Student: The target is RNA polymerase subunit sigma-70 from Cytophagales: MHQTDDTYLIEQILAGNNRAFGDLVDKYQVRVFNFVLNILRNEEDAYEVVQDTFLKVHKSLNTFRNESKLSTWMLRIAYFACMTRLRKVKPNLVDIDNHSGHLNGNNVNEQSELNDMRSVLTKAMDQLSDDEKGIVTLFYYNEQSIKEICEITGLTDSNVKIILHRSRKKLNQALLKMGITEWAS

The starting binder is: NKKKKKKKKKIFKIEQAMAEVKVAYTLVEEPGEDGKISEKKFKKAAKKLEKFFKQLEAELKAVQ

Backbone model:
């Protein structure tokens, strides 16, 4: 099913149909943007990496061989673009962790508890390595299979499973320690 | 176009919060062998997370 729809788009793009490439971007941009934003945690960086990703997709589309879903192939391009960006940003930065996405509301108690949960989850995600964040994003947010995660990241099936297990444990412990016990009582 | 972009950004932020609540729910559902999450505490945590999710759904509907 996916292969049939995307096959037609790919053929049209390779034949020079500019509207078909716009259709491809419209189809996948939200998925690619959400993946990139969750890794980079910076909206402006995410917009740049997403644009770079679709540029590379356009330039490299003739190398796509239908050995995976097109979405998986594009997320692989996005994944490596994210990793490249993170390497450039990471030399000896001062710890800056006072930005979490807080929602305002009329009910202070309920909004405060939701914002506390979100802050705990954000802090726990920041304790993960970049690869761990990527794999957690792919598995939970984009609902990628283990096989697809292997295709995107280049990791083995065993490595992906180990990383998911360890990341889940780290995130669970952070929620227990910093927030979830308090809301549960 | 500016109004459309601002609305799209608001919808995205709410959806991101909903995804974070889903991740938190999944994480507490299978707590490991740690003695800190009992079945009673899990049920209370799950109920609170479900309430957060319903609140976010209502906010999303109101923006749309």
């Amino acid at each position: 099913m996916h292969q049939t729809d995307d096959t037609y788009l790919i053929e049209q793009i390779l034949a020079g149909n500019n509207r078909a490439f716009g259709d491809l971007v419209d189809k996948y941009q939200v998925r690619v943007f959400n993946f990139v934003l969750n890794i980079l945690r910076n909206e402006e960086d995410a917009y740049e990496v997403v644009q770079d990703t679709f540029l590379k997709v356009h330039k490299s589309l003739n190398t796509f061989r239908n050995e995976s879903k097109l979405s998986t192939w594009m997320l692989r391009i996005a994944y490596f673009a994210c990793m490249t960006r993170l390497r450039k940003v990471k030399p000896n930065l001062v710890d800056i962790d006072n930005h979490s996405g807080h929602l305002n509301g009329n009910n202070v108690n309920e909004q405060s508890e939701l914002n506390d949960m979100r802050s705990v989850l954000t802090k726990a995600m920041d304790q993960l390595s970049d690869d761990e964040k990527g794999i957690v994003t792919l598995f939970y947010y984009n609902e990628q299979s283990i096989k697809e995660i292997c295709e995107i990241t280049g990791l083995t099936d065993s490595n992906v499973k180990i990383i998911l297990h360890r990341s889940r444990k780290k995130l669970n412990q952070a929620l227990l320690k910093m927030g979830i016990t308090e809301w549960a009582s | 176009n500016k109004k459309k972009k601002k609305k799209k950004k608001k919808i995205f932020k709410i959806e991101q919060a909903m995804a974070e609540v889903k991740v938190a729910y999944t994480l507490v559902e299978e707590p490991g062998e740690d003695g800190k999450i009992s079945e009673k505490k899990f049920k209370k945590a799950a109920k609170k997370l479900e309430k957060f999710f319903k609140q976010l759904e209502a906010e999303l509907k109101a923006v749309q």

Everything said here about structure and binding is computed, not measured.

One mutant changes binder lysine 36 to glutamate, leucine 49 to arginine, lysine 51 to tyrosine and phenylalanine 52 to threonine. Lys36 has no steady contact; on the target, Leu49 meets Trp183, Lys51 pairs with Glu110, and Phe52 rests on Glu113 and Leu114. What happens?

Tutor: It is predicted to bind worse, with no reliable placement. Losing two hydrophobic side chains and a salt bridge may explain that. The start remains the reference.

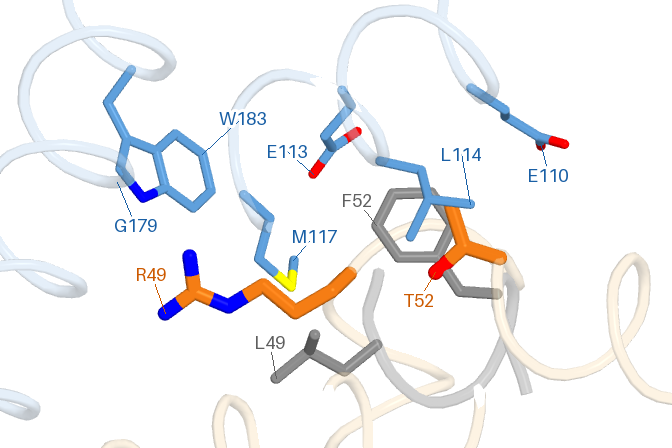
Phenylalanine 52 to threonine and leucine 49 to arginine near target Leu114 and Trp183, with old side chains gray, new ones orange and target residues blue. Dashes in these pictures mark polar contacts in a single prediction; the description keeps to bonds found in a majority of the models.

Student: What about phenylalanine 12 to leucine? This first-helix ring touches target Phe33 and Leu37.

Tutor: Predicted binding is about the same, so the reference stands. Leucine contacts target Val30 and Phe33, suggesting the ring is dispensable.

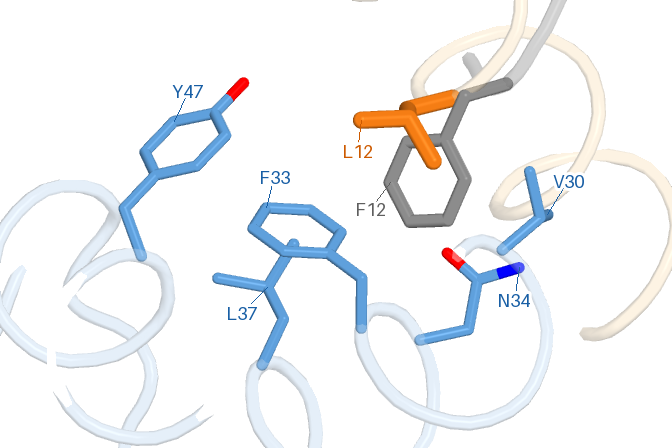
Phenylalanine 12 to leucine near target Val30, Phe33 and Leu37.

Student: And glutamine 16 to tyrosine with lysine 51 to histidine? Gln16 grazes target Leu37, while Lys51 pairs with target Glu110.

Tutor: The pair is computed to be neutral and is not kept. Tyr16 meets target Asn34 and hydrogen-bonds to Asn38, but His51 loses the salt bridge. These effects may cancel.

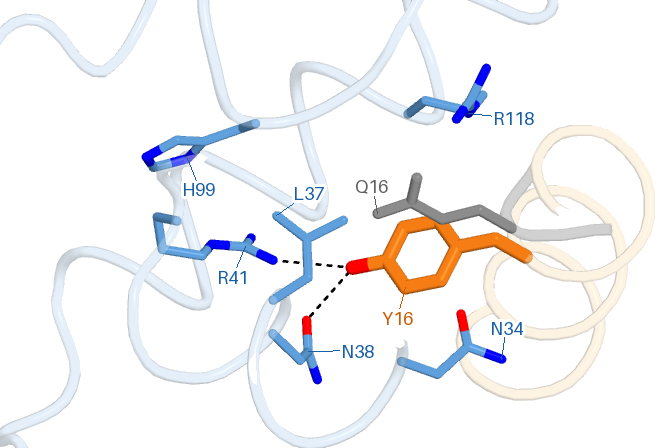
Glutamine 16 to tyrosine near target Asn34 and Asn38.

Student: Phenylalanine 12 to methionine with glutamate 30 to arginine? Phe12 touches target Phe33 and Leu37; Glu30 pairs with target Arg168.

Tutor: Predicted binding hardly moves, and the reference stays. Met12 packs as leucine does. Arg30 brings like charges together, and the contacts don't clearly explain why that is tolerated.

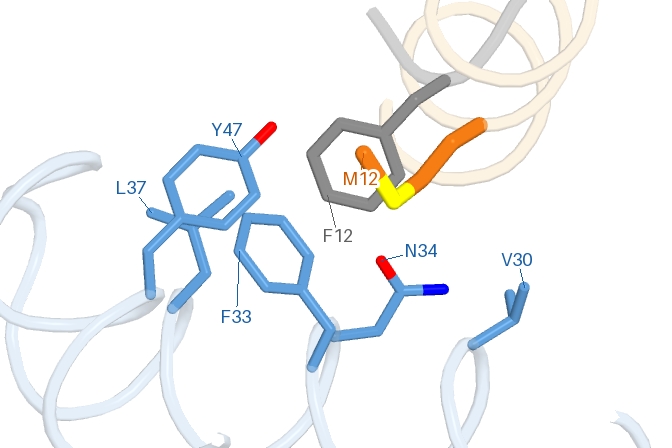
Phenylalanine 12 to methionine near target Val30 and Phe33.

Student: Glutamate 20 to aspartate with glutamate 59 to glutamine? Glu20, in the first helix, pairs with target Arg118 and touches Leu121. Glu59 only brushes target Leu103 and Gln111.

Tutor: This mutant is predicted to bind far better and becomes the reference. Asp20 keeps both contacts, adding a salt bridge to target Arg41 and a hydrogen bond to Tyr141. Gln59 stays peripheral, so the shorter acid's fit is the likelier cause, though it is not isolated.

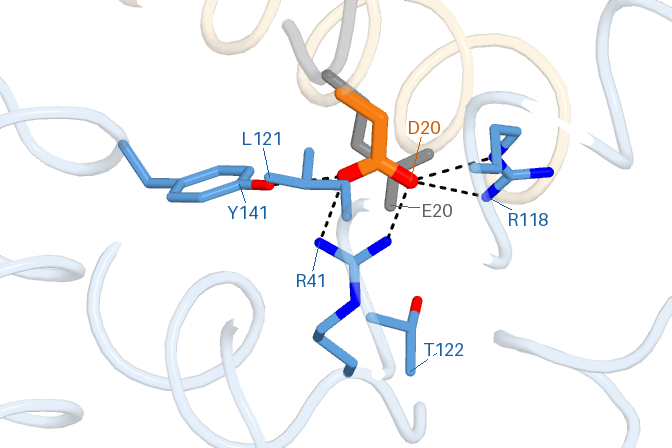
Glutamate 20 to aspartate near target Arg41, Arg118 and Tyr141.

Student: Lysine 22 to alanine with leucine 56 to phenylalanine? Lys22 pairs with target Glu143, and Leu56 rests on target Leu114.

Tutor: They are computed to be strongly unfavorable, leaving no trustworthy complex, and are dropped. The missing charge or a crowding ring could be responsible.

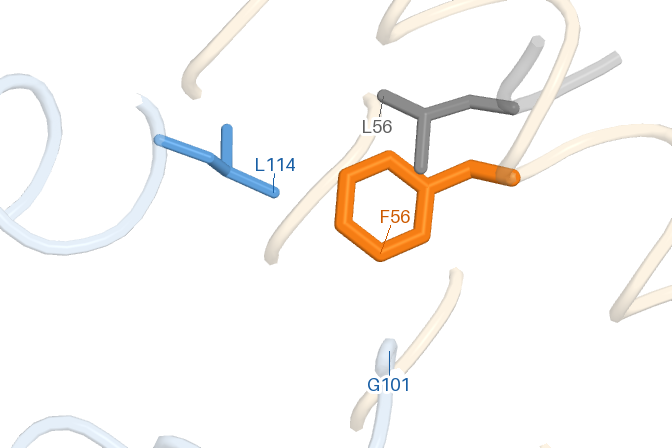
Leucine 56 to phenylalanine near target Leu114.

Student: Alanine 17 to tyrosine with leucine 27 to glutamate? Ala17 touches target Arg118. Leu27 nestles among target Tyr140, Arg168, Leu171 and Leu175, with a backbone hydrogen bond to Asn172.

Tutor: Predicted binding is far worse, with no dependable pose, so neither stays. Burying a charge among leucines is probably costly, and tyrosine may be too bulky.

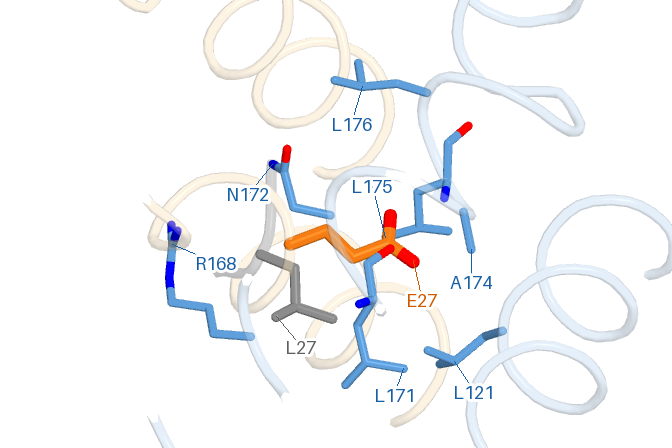
Leucine 27 to glutamate, overlaid on the earlier pose, near target Arg168, Leu171 and Leu175.

Student: Phenylalanine 12 to arginine, glutamate 15 to glutamine and alanine 45 to valine? Phe12 touches target Phe33, Glu15 has no steady partner, and Ala45 skims target Ile180 and Trp183.

Tutor: The trio is computed to be favorable and becomes the reference. Arg12 lies along target Phe33 and Leu37 and pairs with Glu43, while Val45 packs against target Gly179 and Trp183. Either could help; Gln15 still lacks a partner.

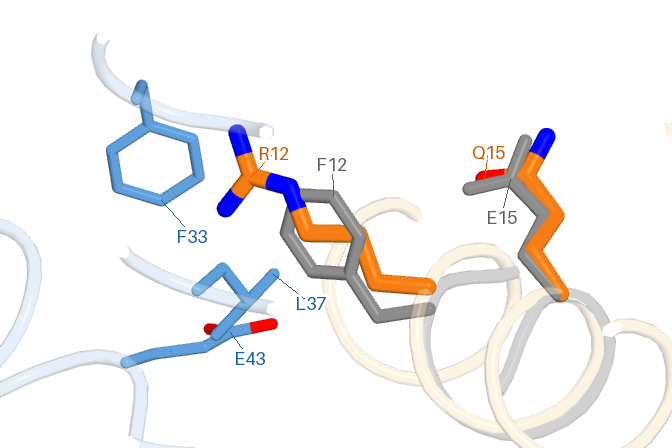
Phenylalanine 12 to arginine and glutamate 15 to glutamine, with target Phe33, Leu37 and Glu43.

Student: Lysine 48 to arginine, phenylalanine 52 to tyrosine and alanine 62 to valine, all in the second helix? Lys48 pairs with target Glu113 and touches Trp183; Phe52 touches both, plus Leu114. Ala62 has no steady contact.

Tutor: This mutant is predicted to bind worse and is set aside. Arg48 keeps its contacts and Val62 gains none. Tyr52 hydrogen-bonds to target Glu113 but leaves Trp183, perhaps a poor trade.

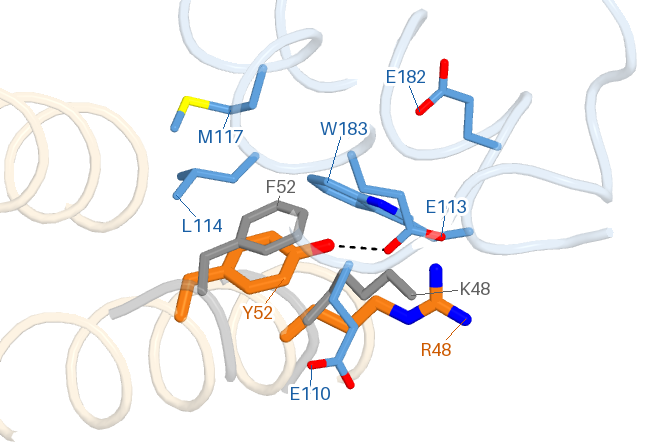
Phenylalanine 52 to tyrosine and lysine 48 to arginine near target Glu113, Leu114 and Trp183.

Student: Aspartate 20 to phenylalanine alone? Asp20 engages target Arg41, Arg118, Leu121 and Tyr141.

Tutor: It is computed to be strongly unfavorable, with no credible pose, so aspartate stays. A nonpolar ring presumably cannot replace an acid between two arginines.

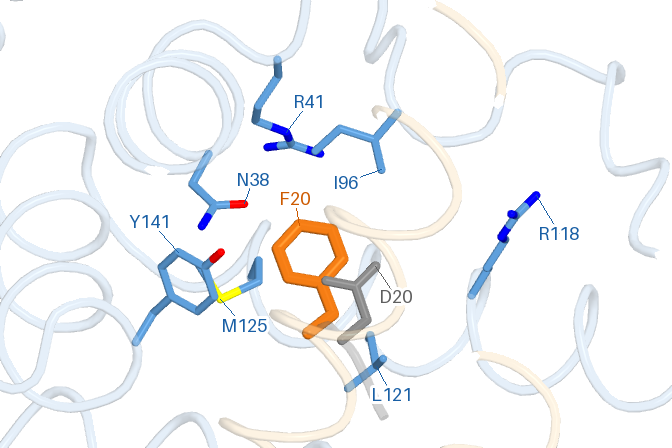
Aspartate 20 to phenylalanine near target Arg41, Arg118 and Tyr141.

Student: Proline 31 to methionine? Pro31 ends the first helix without a steady target contact.

Tutor: Methionine is predicted to bind better, giving a new reference. It reaches target Asn172, Leu175 and Leu176. Covering those leucines apparently outweighs losses nearby, including binder Leu27's backbone hydrogen bond.

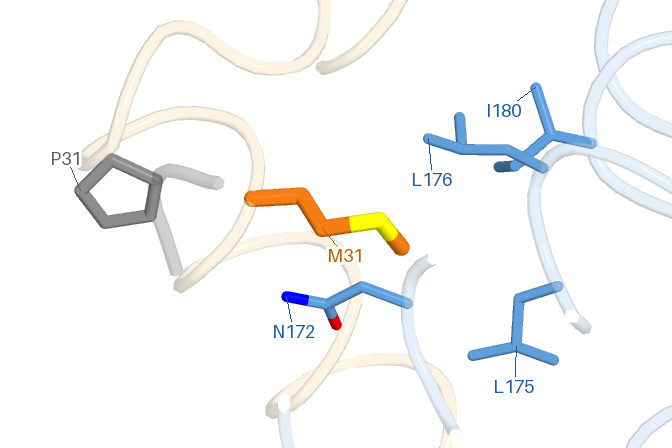
Proline 31 to methionine near target Asn172, Leu175 and Leu176.

Student: Lysine 41 to glutamate, lysine 51 to arginine, phenylalanine 52 to leucine and glutamine 55 to asparagine? On the target, Lys41 grazes Thr181, Lys51 and Gln55 bond to Glu110, and Phe52 touches Glu113 and Leu114.

Tutor: Together they are computed to be favorable, and all join the reference. Arg51 pairs with both target glutamates, and Leu52 touches those, Leu114 and Trp183. Glu41 settles against target Thr181, and Asn55 keeps the hydrogen bond. Better charge pairing and packing may both contribute.

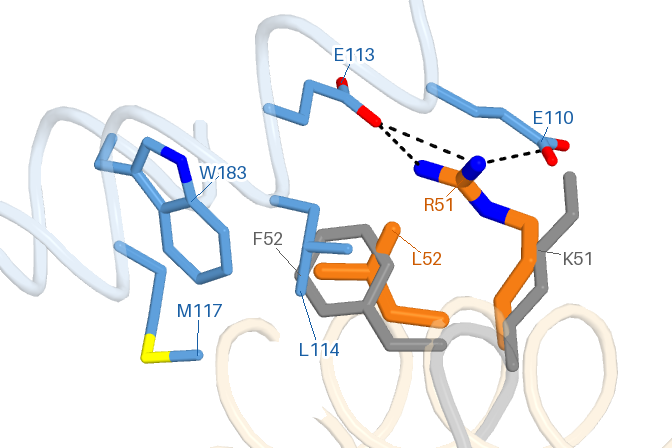
Phenylalanine 52 to leucine and lysine 51 to arginine near target Glu110, Glu113, Leu114 and Trp183.

Student: Aspartate 20 to methionine, valine 21 to leucine and lysine 48 to valine? On the target, Asp20 bridges Arg41 and Arg118, Val21 touches Met117, and Lys48 engages Glu113, Trp183 and Ala184.

Tutor: They are predicted to bind far worse and are discarded. Met20 and Val48 still pack but lose their salt bridges, the probable cost. Leu21 shifts to target Leu114.

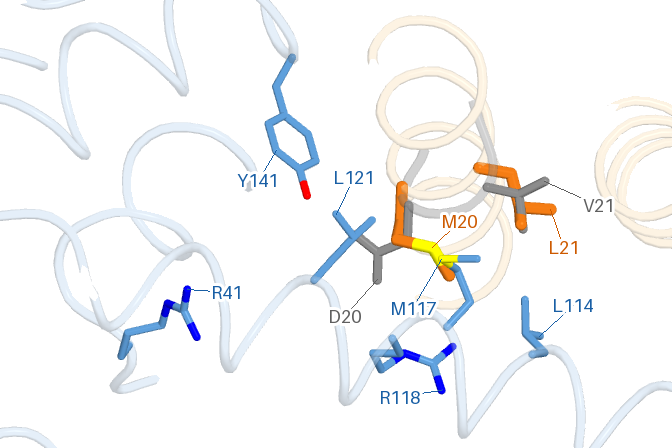
Aspartate 20 to methionine and valine 21 to leucine near target Arg41, Met117 and Arg118.

Student: Alanine 17 to tryptophan, aspartate 20 to tyrosine, lysine 36 to tryptophan and glutamate 41 to glutamine? On the target, Ala17 touches Arg118, Asp20 bridges Arg41 and Arg118, the loop's Lys36 brushes Asn172 and Leu176, and Glu41 meets Thr181.

Tutor: This set is computed to be strongly unfavorable, so the reference holds. All three rings pack broadly, and Gln41 keeps its contact. The added packing seemingly cannot repay the loss of Asp20's polar network.

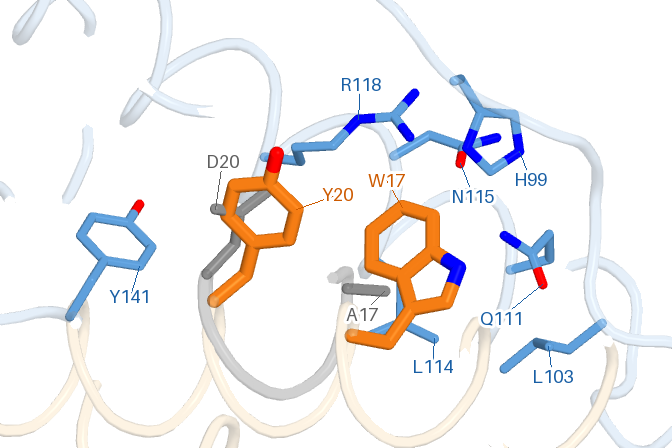
Aspartate 20 to tyrosine and alanine 17 to tryptophan near target Leu114, Arg118 and Tyr141.

Student: Lysine 13 to glutamine, alanine 19 to glycine and asparagine 55 to serine? Lys13 has no steady partner, Ala19 touches target Tyr141, and Asn55 hydrogen-bonds to target Glu110.

Tutor: Predicted binding is essentially unchanged, so none is kept. Gln13 remains unpartnered, Ser55 preserves the bond, and Gly19 gives up packing that is probably minor.

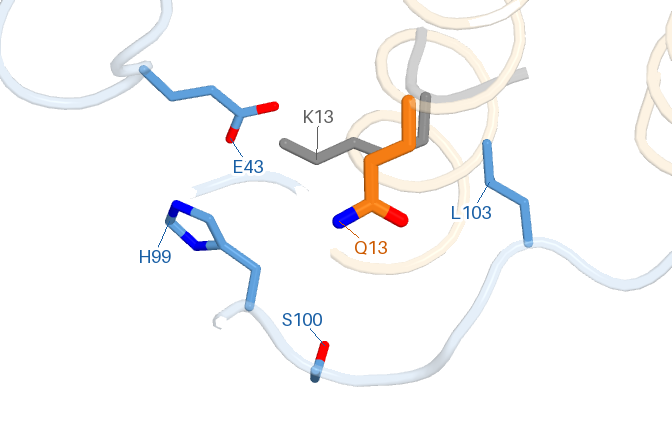
Lysine 13 to glutamine near target Glu43 and His99.

Student: Which design is best overall?

Tutor: The current reference, predicted to bind far better than the start: NKKKKKKKKKIRKIQQAMADVKVAYTLVEEMGEDGKISEKEFKKVAKKLERLFKNLEAQLKAVQ

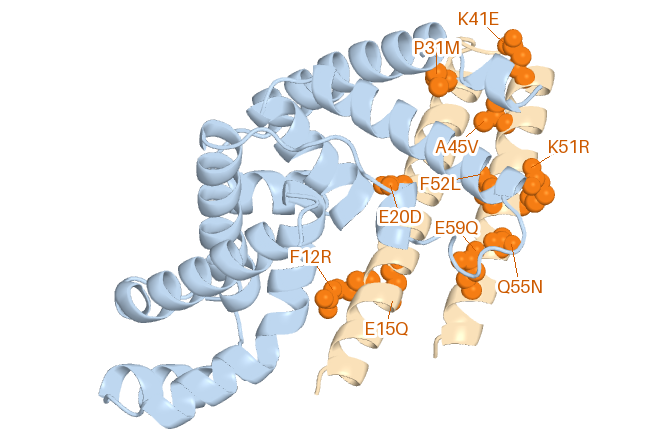
The final complex, with target pale blue, binder pale orange and side chains differing from the start as orange spheres.

Student: What does this target want from a binder?

Tutor: The predictions favor aspartate at binder position 20, between target Arg41 and Arg118. They favor hydrophobic Leu27 and Met31 around target Leu175, Val45 and Leu49 toward the Trp183 region, and Leu52 and Leu56 on Leu114. Positive side chains at binder 12, 48 and 51 complement target Glu43, Glu113 and Glu110, though 12 also accepts hydrophobic ones.

Above all, they argue against replacing Asp20 with a large uncharged residue. Rings at 17 or 56, charges at 27 or 49, and hydroxyls at 52 also look risky, although these appear only alongside other substitutions.